Mutating a nanobody against a RelE/ParE family toxin

The target was a type II toxin-antitoxin system RelE/ParE family toxin from Synechococcales.

Target sequence: MTLPEVRFLPEALEELLETQRWYGMCEPALANDFAQTVASAVERIRHSPQSFPLIHGRIRRLVLSRFPYAIYFREQGAEILVIALHGRQDPRRWQRRS

Starting nanobody, numbered sequentially rather than by an antibody scheme: QVQLQESGGGLVQPGGSLRLSCAASGLIVFLATMSWYRQAPGKERELVATTRAGDGSTQYADSVKGRFTISRDNAKNTVSLQMNSLKPEDTAVYYCNLRFPTEDGSRDYWGQGTQVTVSS

Co-folded model of the target and the binder:
Amino acid sequence: MTLPEVRFLPEALEELLETQRWYGMCEPALANDFAQTVASAVERIRHSPQSFPLIHGRIRRLVLSRFPYAIYFREQGAEILVIALHGRQDPRRWQRRS
Amino acid sequence: QVQLQESGGGLVQPGGSLRLSCAASGLIVFLATMSWYRQAPGKERELVATTRAGDGSTQYADSVKGRFTISRDNAKNTVSLQMNSLKPEDTAVYYCNLRFPTEDGSRDYWGQGTQVTVSS
């Protein structure tokens, strides 16, 4: 079975890069930990996207281990679209992106 | 905020070898397609080799197949280009490119380039 390719909303990519940079300012090892955690999470999403709960409409959520952030995504044809990376925030901030 | 720095270029004799390296900060090696491009004087920039995000599959320009090998090291956030059996035609500035696929296309990041010169 061919695994789906992953695409990012531009805002989601910026959030990923900015968050990683923020952790790196605290300690370079945290930036690497965050990156590895996100990479593993994206692979879990690619392998079993439907195992993650729907939280609003077609948007699903993966809560990161060891970091106070979640990845928001939806299936889009044969691809996965990453909508946002947010901490536990008011859902209104990302719902307008769907 | 993403920065790429190439290294490893230089002057080499025909038949020689060089290894280019591209150091990248952050997530980029895991989630991005990384490529090497080159531009010779008076010519357009051309794709040399690519390694895709996800499955890590590779592609090469016909002119370099069998001579160049692209590889990535996710632990060090680097991508490398091993260049063997170099020819004068390989003389160019080599650029590292990082591409994140986005909904509206892609976000591309470029290095400043490293000069490779192959001559007697």
């Amino acid at each position: 079975m061919t695994l789906p390719e992953v695409r990012f909303l531009p805002e989601a990519l910026e959030e990923l890069l900015e968050t990683q940079r923020w952790y790196g300012m605290c300690e370079p090892a945290l930036a690497n930990d965050f990156a590895q955690t996100v990479a593993s999470a994206v692979e879990r999403i690619r392998h079993s996207p439907q195992s993650f709960p729907l939280i609003h409409g077609r948007i699903r959520r993966l809560v990161l281990s060891r970091f106070p952030y979640a990845i928001y995504f939806r299936e889009q044809g044969a691809e996965i679209l990453v909508i946002a990376l947010h901490g536990r925030q008011d859902p209104r901030r990302w719902q307008r992106r769907s | 905020q993403v920065q790429l720095q190439e290294s490893g270029g230089g002057l080499v004799q025909p038949g020689g070898s060089l290894r280019l390296s591209c150091a990248a900060s952050g997530l980029i090696v895991f989630l991005a397609t990384m490529s090497w491009y080159r531009q010779a004087p008076g010519k357009e920039r051309e794709l040399v080799a690519t390694t895709r995000a996800g499955d890590g599959s590779t592609q090469y320009a016909d002119s370099v197949k069998g001579r160049f090998t692209i590889s990535r090291d996710n632990a060090k956030n680097t991508v490398s280009l091993q260049m063997n059996s170099l020819k004068p035609e390989d003389t160019a500035v080599y650029y590292c490119n990082l591409r994140f696929p986005t909904e509206d296309g892609s976000r591309d990041y470029w290095g400043q380039g490293t000069q490779v010169t192959v001559s007697s």

All structures and effects on binding described here were predicted by computer, and none was measured.

The short version for G to S at position 105, in the binder's CDR3: binding was predicted to be worse. G105 had made a backbone hydrogen bond to target R7, whereas serine only grazed that residue, and binder R107 lost its packing against target P10. Glycine allows backbone shapes that other residues disfavor, so the loop may have needed that freedom. The starting design remained the running best.

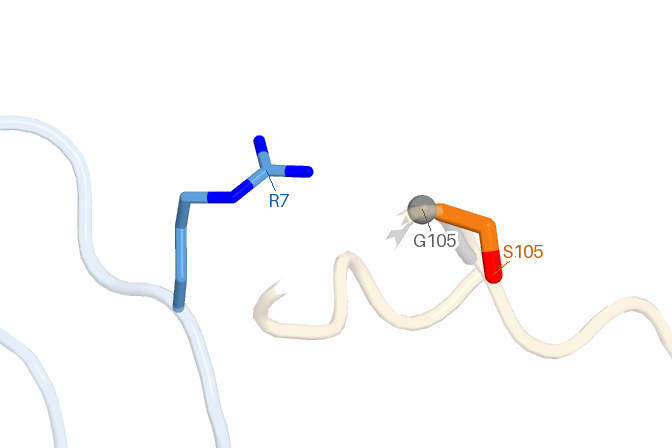
G to S at position 105 beside target R7, with the old side chain gray, the new one orange and target residues blue, as in all the close-ups. These views use one predicted model apiece and draw its polar contacts as dashes; the discussion ignores those that don't recur across predictions.

The mutant with L to D at position 27, in CDR1, showed poorer predicted binding and was dropped. Both residues made a backbone hydrogen bond to target Q20, so that contact did not explain the loss. One possibility is that a small, negatively charged side chain was costly near the hydrophobic target residues L16, L17 and V38.

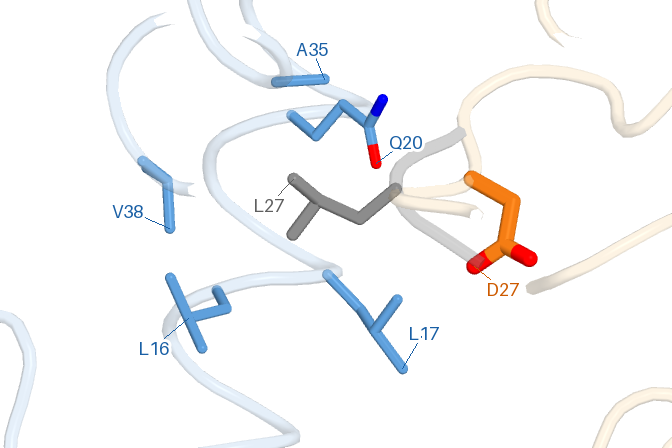
L to D at position 27, with target L16, L17, Q20, A35 and V38.

With L to I at position 31, also in CDR1, predicted binding held steady versus the running best. Leucine had rested against target F8 and V42, while isoleucine kept only F8. The interface apparently tolerated a differently branched hydrophobic side chain here, but with nothing gained, leucine stayed.

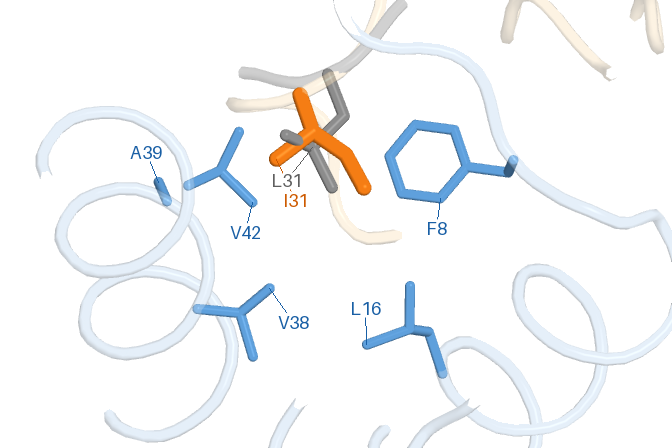
L to I at position 31, with target F8, L16, V38, A39 and V42.

For F to A at position 100, in CDR3, the predicted consequence for complex formation was a loss. The ring had lain against target L13, but alanine found no stable contact, and the binder shifted. Binder I28 gained target L13, and binder F30 traded target A39 for Q20 and V38. Backbone hydrogen bonds from binder L27 to target Q20 and from binder P101 to target F8 disappeared. Alanine was probably too small to keep the loop seated, and it was not kept.

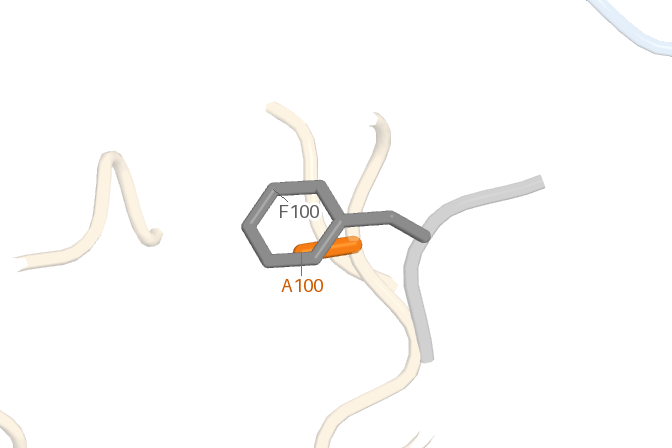
F to A at position 100, with the old binder laid onto the new pose and no target residue near enough to draw.

In short, Y to K at position 109, in CDR3, was expected to weaken binding. Tyrosine had only brushed target E14 and L17, and lysine made no lasting contact, despite the nearby negative charge of E14. Such light contacts did little to explain the loss. The running best was unchanged.

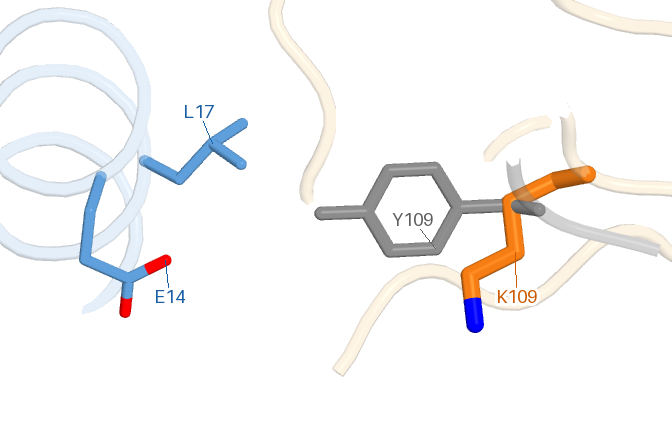
Y to K at position 109, with target E14 and L17.

The mutant with D to V at position 104, in CDR3, showed poorer modelled binding and was set aside. Aspartate had made glancing contact with target P10. Valine had no steady partner, and binder R107 also came away from P10. The cost may have been indirect, through the shape of the loop.

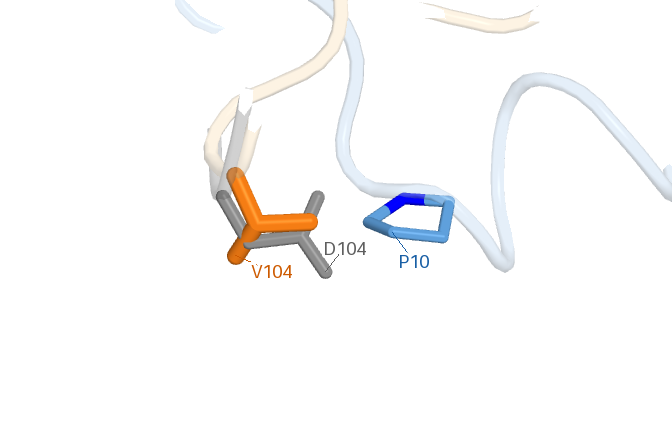
D to V at position 104, with target P10.

After L to H at position 27, computed binding stayed about level with the running best, which kept its leucine. The backbone hydrogen bond to target Q20 survived again. Since the largely neutral histidine was tolerated, the earlier trouble with aspartate may have come from its charge or small size rather than from polarity alone.

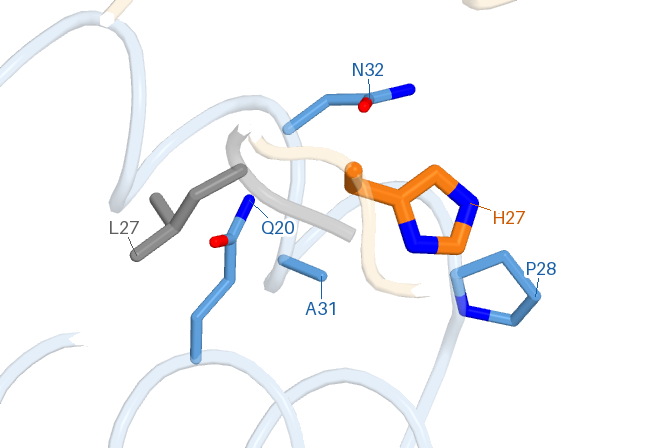
L to H at position 27, with the old binder laid onto the new pose and target Q20, P28, A31 and N32 drawn.

T to S at position 102 came together with D to S at position 104, and the predicted effect on complex formation was a large loss. T102 had made a backbone hydrogen bond to target R7, and D104 had skimmed target P10. The mutant could not be placed reliably on the target, so there were no new contacts to read. It was discarded, and this result alone could not divide the blame between these CDR3 mutations.

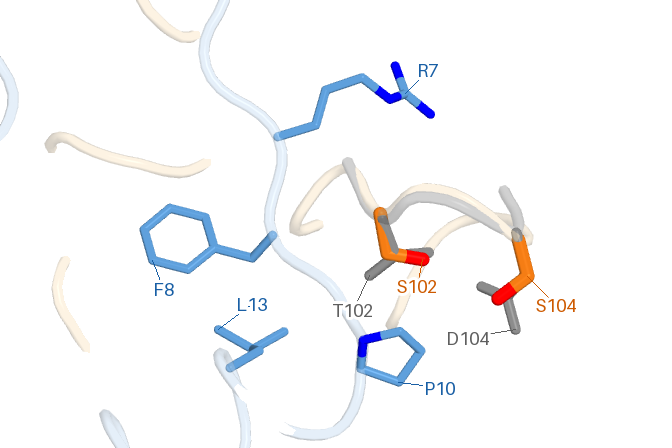
T to S at position 102 and D to S at position 104, with target R7, F8, P10 and L13.

The short version for Y to S at position 109: worse predicted binding, so tyrosine stayed. Its faint contacts with target E14 and L17 vanished, while binder R107 left target P10 and formed a salt bridge with E14. A new salt bridge was evidently no guarantee of a better design.

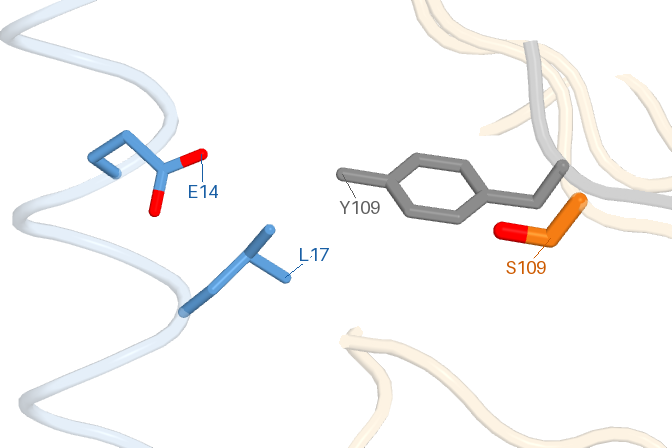
Y to S at position 109, with target E14 and L17.

The mutant combining G to T at position 26, in CDR1, with T to W at position 102 showed far poorer predicted binding and was dropped. G26 had lightly touched target Q20, and T102 had bonded through the backbone to target R7. No trustworthy arrangement of the new complex emerged. Position 102 was common to this mutant and the earlier double mutant, which made it a suspect, though neither isolated it.

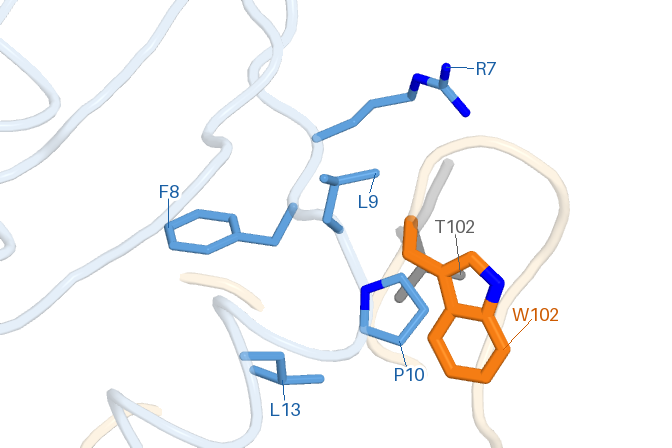
T to W at position 102, with target R7, F8, L9, P10 and L13.

With F to S at position 30, in CDR1, and Y to V at position 109, modelled binding held steady, and the running best stood. F30 had packed against target Q36 and A39, whereas serine just reached A39. Valine lost the tyrosine's light contacts, and binder R107 exchanged target P10 for a salt bridge with E14. The ring at position 30 thus seemed dispensable. Either valine was tolerated better than lysine or serine at position 109, or the mutations offset each other.

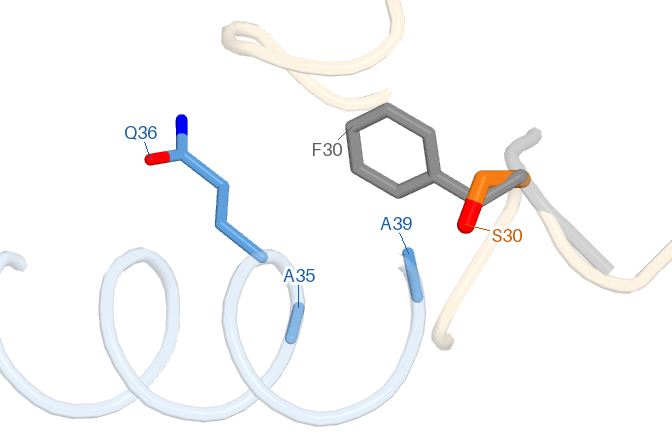
F to S at position 30, with target A35, Q36 and A39.

For R to W at position 107, in CDR3, the computed consequence for complex formation was a loss. Arginine had lain against target P10 and L13, while tryptophan spread over L13, E14 and L17. Binder R52 gained a salt bridge with target E5, but binder G105 lost its backbone hydrogen bond to target R7. The bulky ring may have found its packing at the expense of the loop's fit. Arginine was retained.

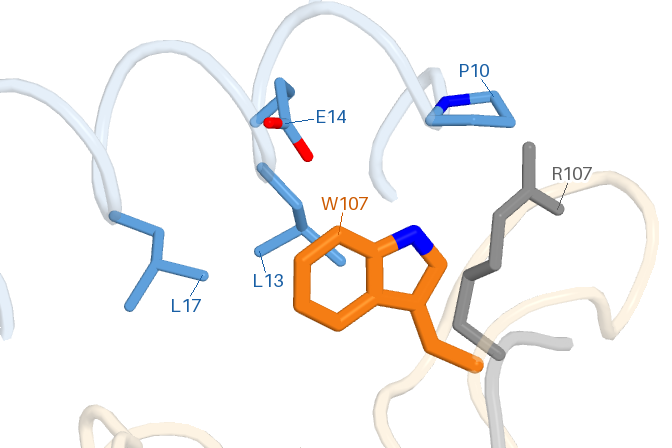
R to W at position 107, with target P10, L13, E14 and L17.

In brief, F to K at position 30 with D to M at position 104 was predicted to leave binding about the same, and neither was adopted. Lysine kept the packing against target A39 but not Q36, and methionine lost the slight contact with target P10. Binder R107 again moved from P10 to a salt bridge with target E14. Because its departure from P10 appeared in neutral mutants as well as poorer ones, that change alone was a weak explanation for the earlier losses.

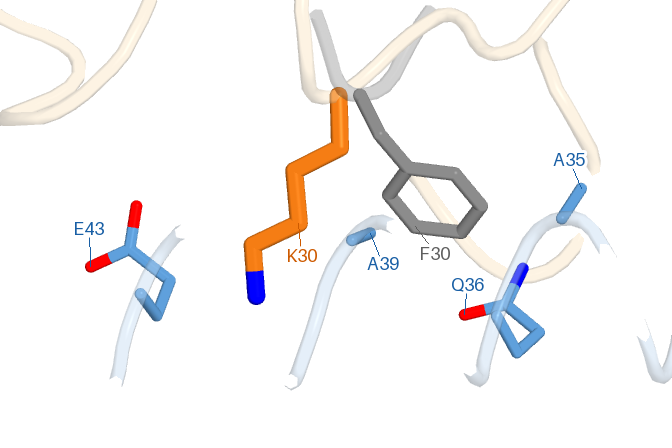
F to K at position 30, with target A35, Q36, A39 and E43.

The mutant carrying L to I at position 31 and F to L at position 100 showed poorer computed binding and was not kept. I31 again held target F8 without V42, L100 still met target L13, and binder R107 made the same switch from target P10 to E14. Since the mutation at position 31 had been neutral alone, the likelier cause was the fit of leucine at position 100, or the combination.

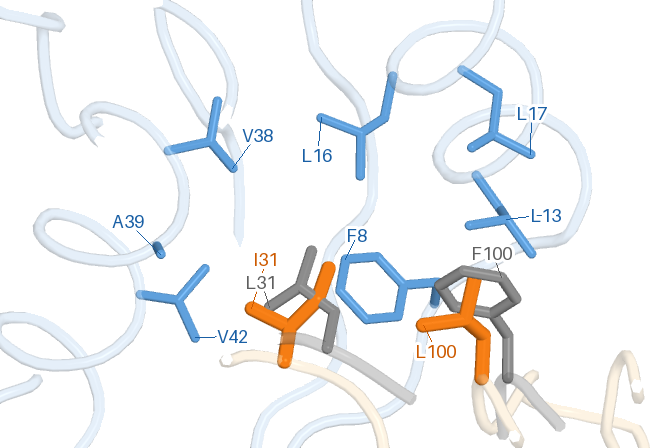
L to I at position 31 and F to L at position 100, with target residues including F8, L13 and V42.

With T to S at position 102 alone, predicted binding deteriorated sharply versus the running best, so threonine stayed. It had made a backbone hydrogen bond to target R7, but the serine mutant had no dependable placement on the target. Serine keeps the hydroxyl and lacks only a methyl group, which suggests that threonine's branched shape helped to set the loop. This mutation was enough to account for the large loss seen when it was paired with serine at position 104.

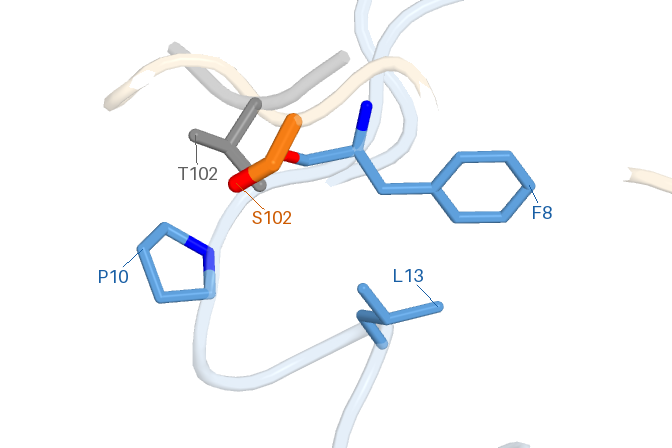
T to S at position 102, with target F8, P10 and L13.

For P to K at position 101, in CDR3, the predicted consequence for complex formation was a gain. Lysine preserved proline's packing against target R7 and its backbone-to-backbone hydrogen bond with target F8, and it added salt bridges to target E5 and E79. Attraction to these acidic residues apparently outweighed both the nearby positive charge of R7 and the loss of binder G105's hydrogen bond to it. This mutant became the running best.

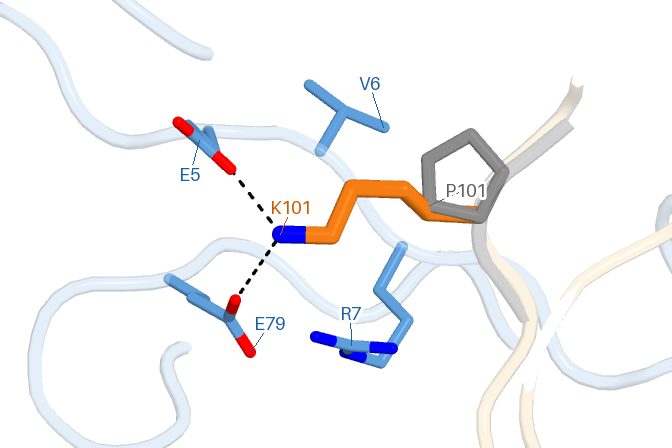
P to K at position 101, with target E5, V6, R7 and E79.

The short version for F to R at position 30, added to the K101 design: better predicted binding. In that design, phenylalanine had rested against target A39. Arginine kept this contact and added hydrogen bonds to target Q36 and S40. Its long stem and polar tip plausibly suited a helix face that mixed nonpolar and polar groups. The mutation was carried forward.

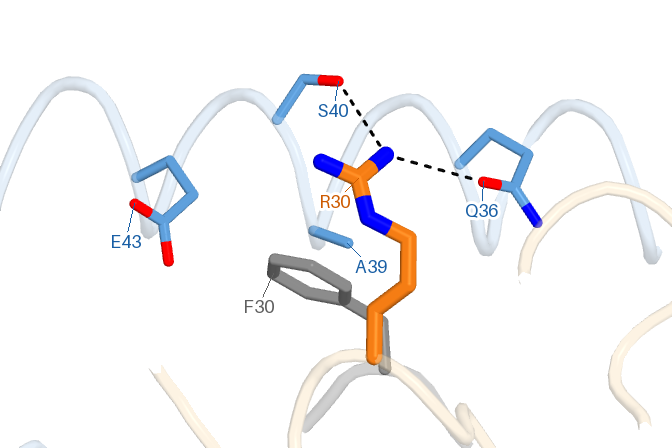
F to R at position 30, with target Q36, A39, S40 and E43.

The mutant adding A to W at position 53, in CDR2, and F to V at position 100 showed better modelled binding and became the running best. Alanine had made no stable contact, whereas tryptophan lay against target V6, V42 and R46. Valine kept the contact with target L13 and also reached F8. Elsewhere, binder V2 and L27 gained packing against target L17 and L16 respectively, and binder S25 formed a hydrogen bond to target Q20. Binder I28 left target A35 and V38, and binder R30 lost its bond to target S40. Broader hydrophobic coverage may explain the gain, but neither mutation was tested alone, so neither could take the credit.

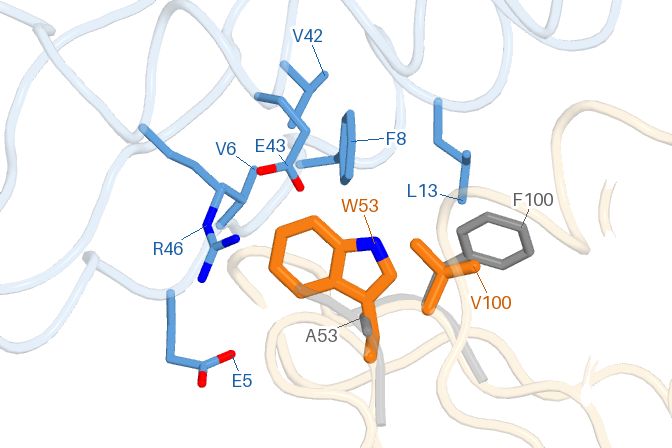
A to W at position 53 and F to V at position 100, with target E5, V6, F8, L13, V42, E43 and R46.

The overall best design carried R30, W53, V100 and K101. It was predicted to bind far better than the start, and its interface was modelled with confidence.

Final sequence: QVQLQESGGGLVQPGGSLRLSCAASGLIVRLATMSWYRQAPGKERELVATTRWGDGSTQYADSVKGRFTISRDNAKNTVSLQMNSLKPEDTAVYYCNLRVKTEDGSRDYWGQGTQVTVSS

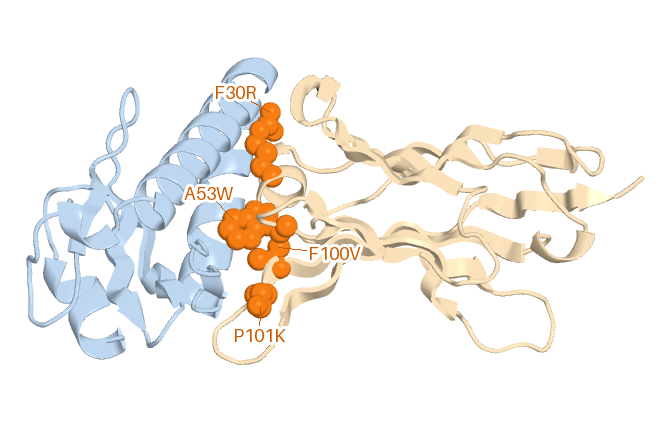
The whole final complex, with the target pale blue, the binder pale orange and the side chains that differ from the start as orange spheres.

Against this target, the predictions favored a CDR3 whose backbone bonded to target R7 and F8 through binder K101, T102, E103 and G105, with binder R107 resting on target P10 and L13. They favored threonine at position 102, glycine at 105 and a long, positively charged side chain at 101, whose salt bridge to target E5 persisted in the final model. Position 100 seemed to need a well-fitting hydrophobic side chain against target L13, and the best result paired valine there with tryptophan at 53, over target V6, V42 and R46. In CDR1, leucine or isoleucine at 31 suited target F8. Arginine was favored at 30, although the final model showed it packing against target A35 and A39 without its earlier hydrogen bonds.

The predictions argued most strongly against replacing binder T102, even with serine. They also disfavored aspartate at 27, alanine and probably leucine at 100, valine at 104, serine at 105, tryptophan at 107, and lysine or serine at 109.